The binder covers an exposed edge of a β-sheet, along with the end of a neighbouring helix, on a dinitrogenase iron-molybdenum cofactor protein from Veillonellaceae. The target sequence may represent just one domain of that protein.

Target sequence: MIVAVPYDAGHIFQHFGKAKEFKFYTIQGSHIISSQISATAGAGHGAVIAFLQAHGTTEVICGGIGAGAQQGLQAAHIVLHAGITMAADEAVTALLQGTLTDGIASCCDKH

Starting design, an 85-residue minibinder: GLEKKFRFELSASLSFEELVKESNRIVRRKAKEFAKKKGFKIVKELFGPNFLLEGDYYVFVEIRQRKEGDKWVYDVTLRIRRLSQ

The binder's fourth strand pairs with the target's edge strand from I33 to I37, and its first helix lies against target A41, F51, A54 and H55. All structures and binding outcomes here are computed, not measured. Each variant is built on the running best and compared with it, beginning with the starting design.

## Variant 1: position 63

I63T is predicted to bind worse. Binder residue 63 lies in the pairing strand, where both isoleucine and threonine make backbone hydrogen bonds with target S35 and I37 and pack against Q36. Threonine keeps the branched shape but offers less nonpolar surface, though the unchanged contacts leave the cause open.

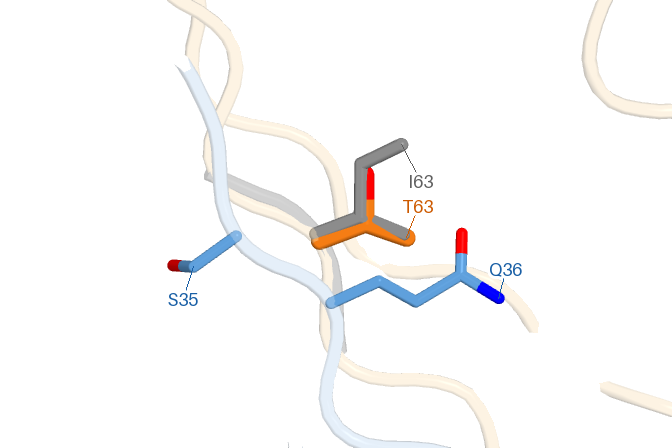
I63T near target S35 and Q36, with the old side chain gray, the new one orange and target residues blue. The close-ups each come from a single predicted structure, whose polar contacts are dashed; some don't hold up in repeat predictions, and the text doesn't count them.

## Variant 2: positions 16 and 58

With F16Y+Y58K, the modelled interaction gets weaker. In the binder's first helix, Y16 keeps phenylalanine's packing on target A41 and F51, reaches A54 and adds a hydrogen bond to the A41 backbone. K58, in the fourth strand, still touches target I33, but binder L46 loses target Q28. Neither replacement can be blamed separately.

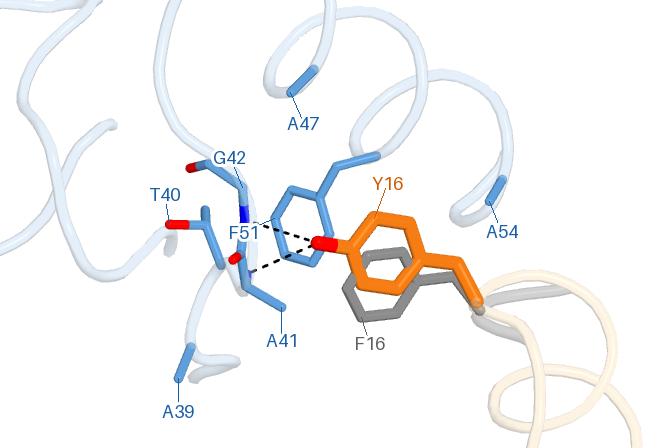
F16Y beside target A41, F51 and A54.

## Variant 3: position 46

L46F is predicted to bind more weakly. From the binder's second strand, either residue packs against target Q28 and I33. The rigid ring finds no new partner and may fit this spot less comfortably than leucine.

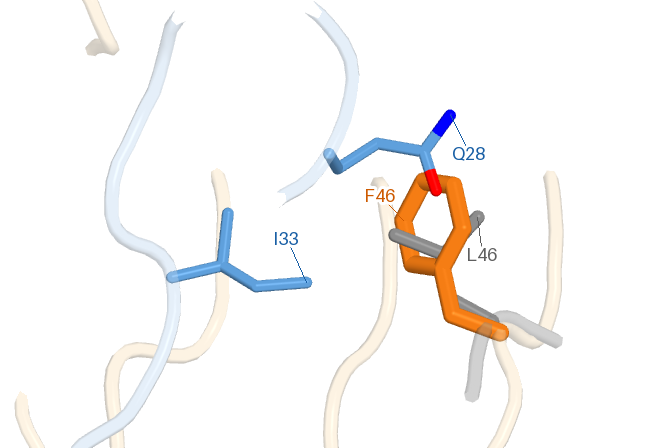
L46F with target Q28 and I33.

## Variant 4: position 64

R64N weakens the modelled interaction. Arginine extends from the pairing strand to form a salt bridge with target E21 and lie against I37. Short, neutral asparagine loses the bridge and only grazes I37, suggesting that length and positive charge are both useful here.

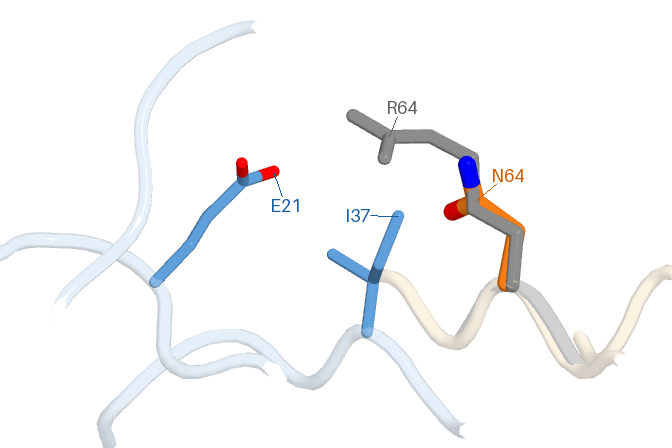
R64N alongside target E21 and I37.

## Variant 5: positions 65 and 83

Q65T+L83A is predicted to bind far worse. In the pairing strand, T65 retains glutamine's backbone bond to target I37 and its packing on S38, and adds a hydrogen bond to the A39 backbone. In the binder's terminal loop, alanine gives up most of leucine's contact with target H31. Binder V61 also loses its backbone bond to target I33, so that end of the interface may be loosening.

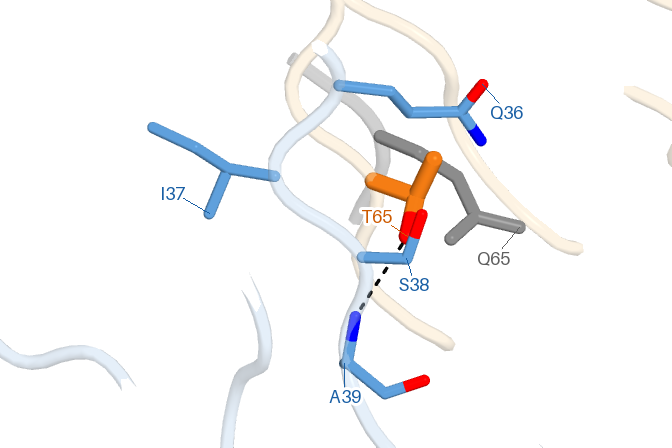
Q65T next to target Q36, I37, S38 and A39.

## Variant 6: positions 60 and 74

F60W+Y74F leaves predicted binding about the same. Where F60 in the pairing strand touches only target I33, tryptophan spreads across I32 to S35. Position 74, in the fifth strand, brushes target Q36 with either ring. Binder Q65 gains hydrogen bonds to target Q36 and A39, and binder W72 reaches A41, yet this broader contact brings no net benefit.

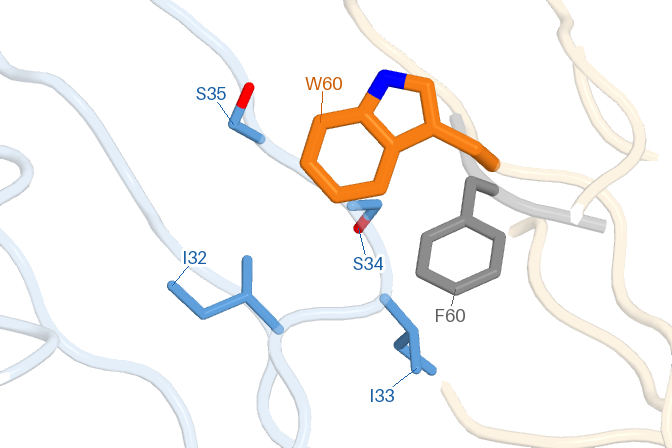
F60W against target I32, I33, S34 and S35.

## Variant 7: positions 47 and 61

F47G+V61A is predicted to bind much more weakly, and its position on the target becomes too uncertain to describe new contacts. Previously, F47 in the binder's second strand packs on target I2 and T26, while V61 pairs through its backbone with I33 and S35. Glycine and alanine favor strands less than the residues they replace, so the binder's own sheet may suffer.

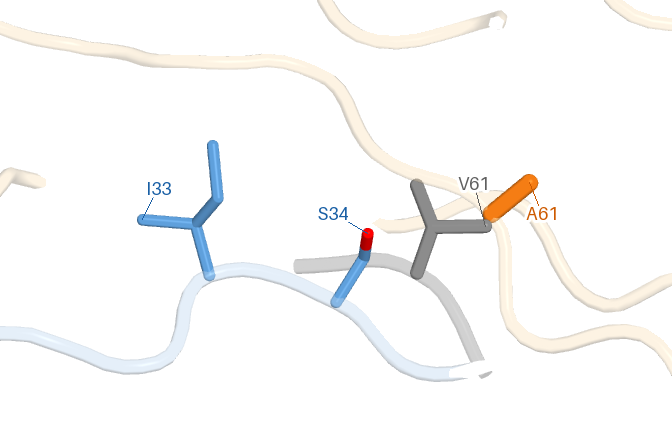
V61A near target I33 and S34.

## Variant 8: position 58

For Y58R, the modelled interaction gets weaker. Tyrosine rests on target I33, whereas arginine finds no stable partner. Binder V61 loses its backbone bond to I33, although binder Q65 and W72 gain contacts with target A39 and A41, respectively. Together with the lysine in variant 2, this suggests that a flexible, charged side chain is a poor substitute for the ring beside nonpolar I33.

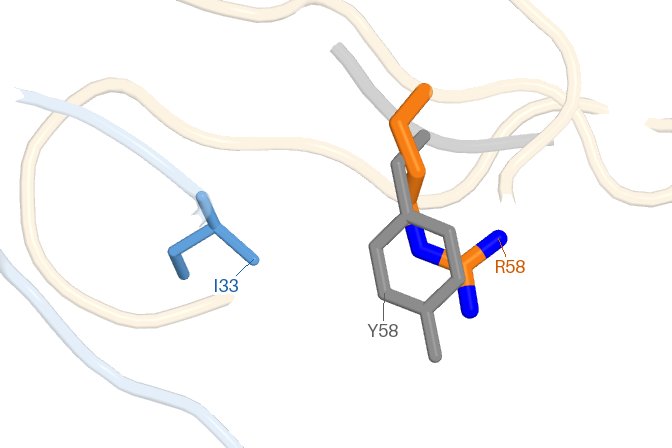
Y58R beside target I33.

## Variant 9: positions 47 and 72

F47I+W72N is predicted to bind better and becomes the running best. Isoleucine only skims target I2 and T26, on which phenylalanine packs, and N72 in the fifth strand lacks tryptophan's contact with target A39. These losses do not explain the gain. Removing two bulky rings might let the sheets settle together more easily, but neither replacement is tested alone.

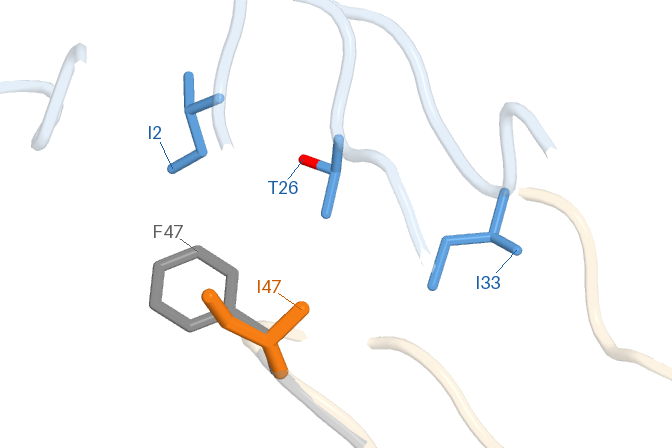
F47I with target I2, T26 and I33.

## Variant 10: positions 16 and 46

F16L+L46M makes little difference to the modelled interaction. L16 keeps target F51 and exchanges A41 for A54. M46 touches target Q28 and I33, where leucine in the running best touches only Q28. Binder N50 gains a hydrogen bond to the I33 backbone, while binder E17 loses target A54. These shifts may offset one another.

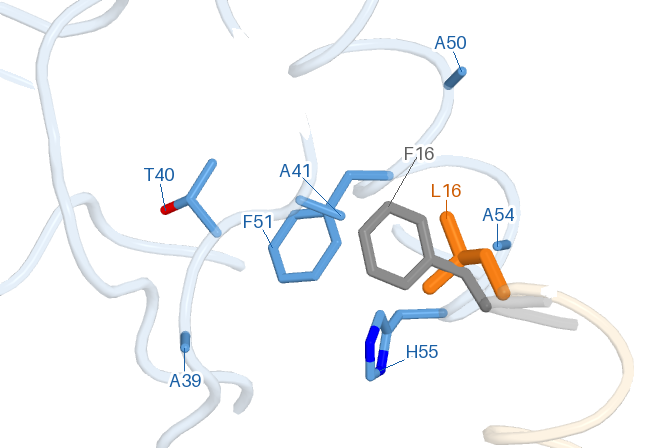
F16L among target A41, F51, A54 and H55.

## Variant 11: positions 63 and 67

Predicted binding holds roughly steady with I63S+K67L. Serine preserves the backbone bonds to target S35 and I37 but no longer packs on Q36. Farther along the strand, leucine loses lysine's faint contact with target T40 and A41. Binder F60 gains packing on target I32 and S34, which may compensate. Isoleucine at 63 is thus dispensable in this combination.

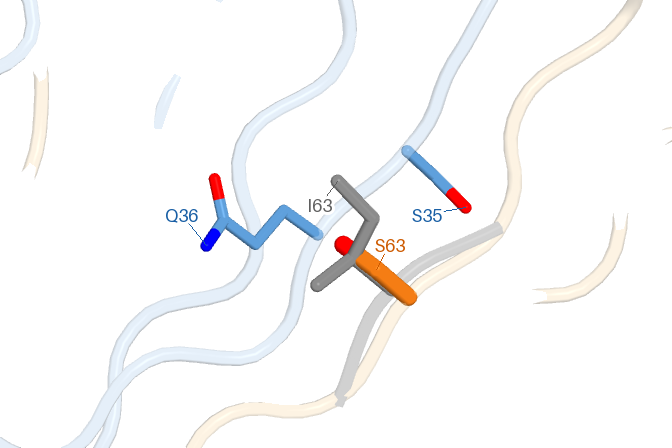
I63S near target S35 and Q36.

## Variant 12: position 16

F16H is predicted to bind about as well as the running best. Histidine packs against target A41 and F51 just as phenylalanine does. A smaller, more polar ring appears adequate at this helix position.

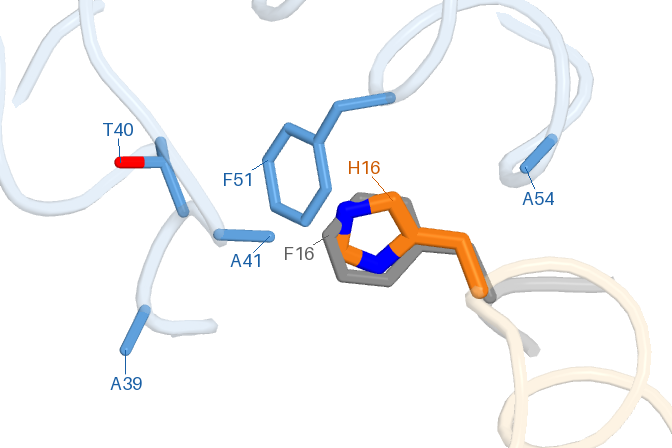
F16H beside target A41 and F51.

## Variant 13: positions 60 and 67

With F60V+K67Q, the modelled interaction is essentially unchanged. Valine keeps only a trace of phenylalanine's packing on target I33. Glutamine grazes target A41, where lysine grazes both T40 and A41. Taken with variant 6, this suggests that position 60 accepts a wide range of nonpolar sizes, although both tests include a second replacement.

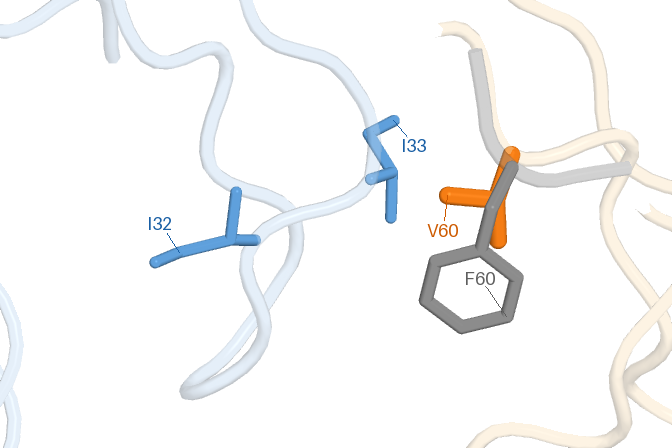
F60V next to target I32 and I33.

## Variant 14: position 63

I63H makes the modelled interaction much weaker. Histidine keeps the backbone bonds to target S35 and I37 and the packing on Q36, and adds a hydrogen bond to Q36. Binder E17, meanwhile, loses target A54. The new bond may not repay the cost of taking a polar ring out of water and fitting it between the chains.

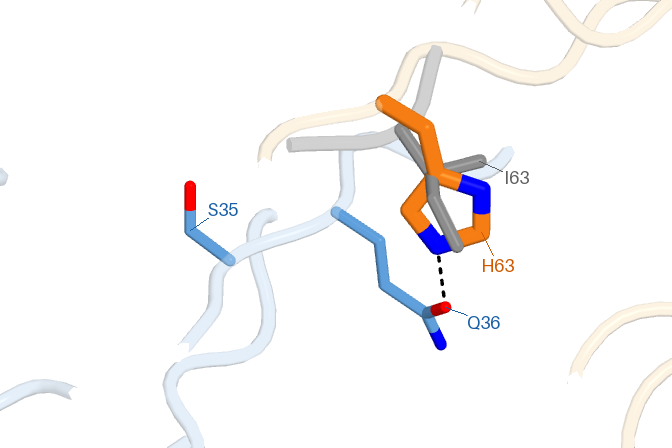
I63H against target S35 and Q36.

## Variant 15: positions 63 and 65

I63N+Q65A is predicted to bind far more weakly. Asparagine retains isoleucine's contacts and adds a hydrogen bond to target Q36. A65 still pairs with target I37 and packs on S38, but lacks the bond that Q65 makes to the A39 backbone in the running best. That loss could contribute, as could asparagine's low preference for strands.

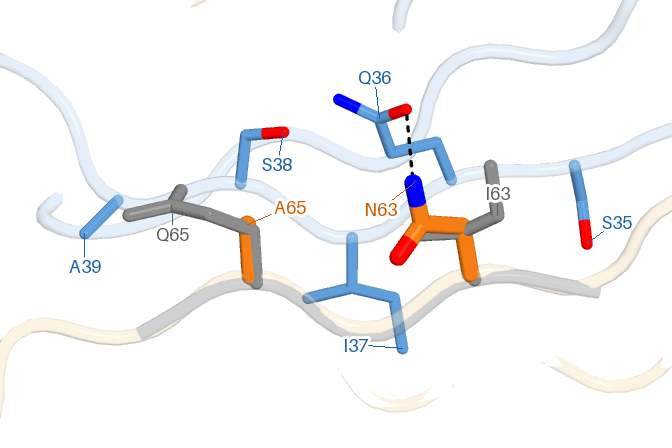
I63N+Q65A along target S35 to A39.

## Variant 16: position 74

Y74F alone is predicted to bind worse. Both rings make only glancing contact with target Q36, so the interface offers no clear explanation for the cost of removing the hydroxyl. Variant 6 carries this replacement without a net penalty, but alongside F60W and on the starting design.

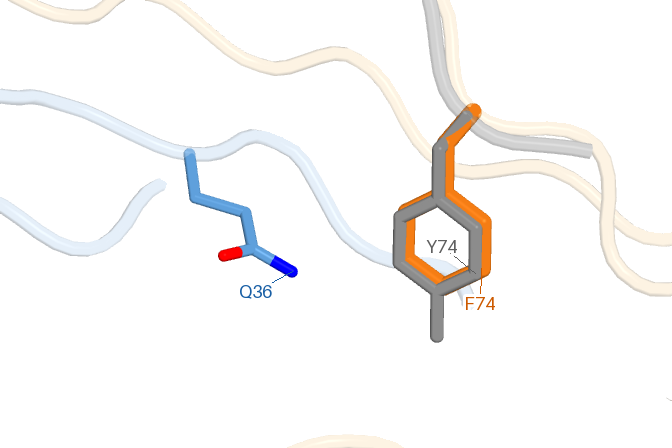
Y74F near target Q36.

## Variant 17: position 16

F16V is predicted to bind more tightly and joins F47I+W72N in the running best. Valine gives up phenylalanine's contact with target A41 and packs on F51 and A54. Its compact, nonpolar shape may let the two helices sit together more snugly. Leucine reaches the same partners in variant 10, alongside L46M, without a gain, so the advantage probably lies in finer details of fit.

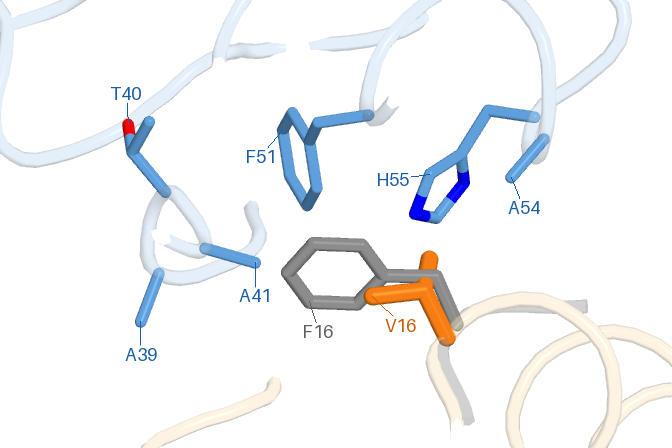
F16V among target A41, F51, A54 and H55.

## Variant 18: position 63

The modelled interaction gets weaker with I63K. Lysine maintains the backbone pairing with target S35 and I37, packs on Q36 and also forms a hydrogen bond with it. As with histidine and asparagine, that bond accompanies a poorer prediction, perhaps because confining a polar group here costs more than it returns.

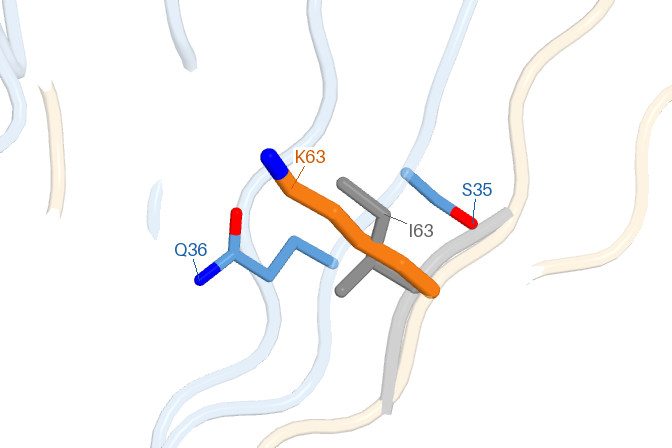
I63K beside target S35 and Q36.

## Variant 19: position 50

N50Y is predicted to bind worse. From the binder's third strand, asparagine packs on target I33 and hydrogen bonds to S34. Tyrosine keeps both contacts and adds a bond to T26 and packing on T26 and S34. Binder F60 and V61 also gain contacts with target S34, but binder L46 loses I33. The larger ring may displace its neighbours from a better arrangement.

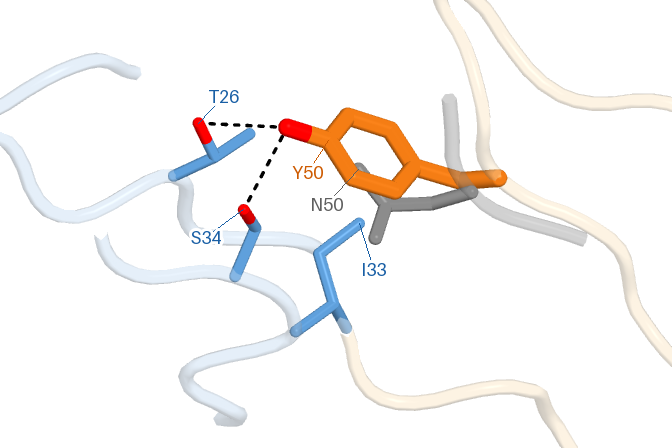
N50Y with target T26, I33 and S34.

## What the predictions favor

The best design overall is variant 17, which carries F16V+F47I+W72N. It is predicted to bind far better than the starting design, and its interface is modelled with confidence.

Final sequence: GLEKKFRFELSASLSVEELVKESNRIVRRKAKEFAKKKGFKIVKELIGPNFLLEGDYYVFVEIRQRKEGDKNVYDVTLRIRRLSQ

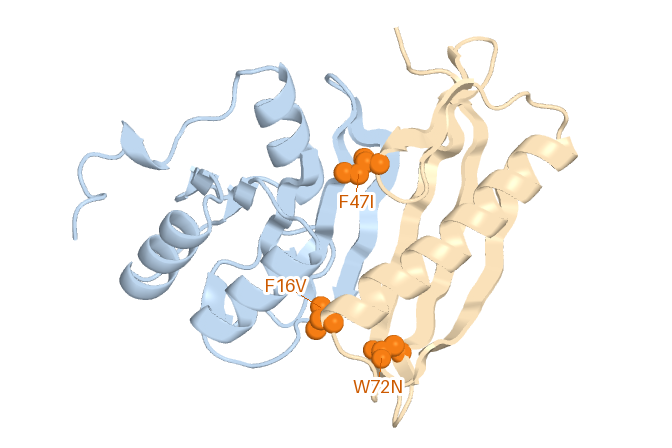
The final complex, with the target pale blue, the binder pale orange and side chains that differ from the start as orange spheres.

The predictions favor a continuous strand pairing, in which binder V61, I63 and Q65 make backbone bonds with target I33, S35 and I37. Isoleucine remains the best-supported choice at 63, and glutamine at 65 adds a bond to the target's A39 backbone. Beside them, the long, positive R64 reaches target E21.

Around target I33, the favored arrangement has leucine at binder position 46, a small hydrogen-bonding asparagine at 50 and a nonpolar residue at 60, with binder L83 covering target H31 nearby. Tyrosines at 58 and 74 are worth keeping despite having little direct contact in the final model. Against the target helix, compact, nonpolar V16 meets F51 and A54, supported by binder E17 on A54 and V20 on H55. The smaller I47 and N72 are favored as a pair over the original aromatic residues.

The predictions discourage larger rings at binder positions 46 and 50, positive charge at 58, polar side chains at 63 that bond to target Q36, and trimming 47 with 61, or 65 with 83, to very small residues. On this surface, extra contacts alone are a poor guide to stronger predicted binding.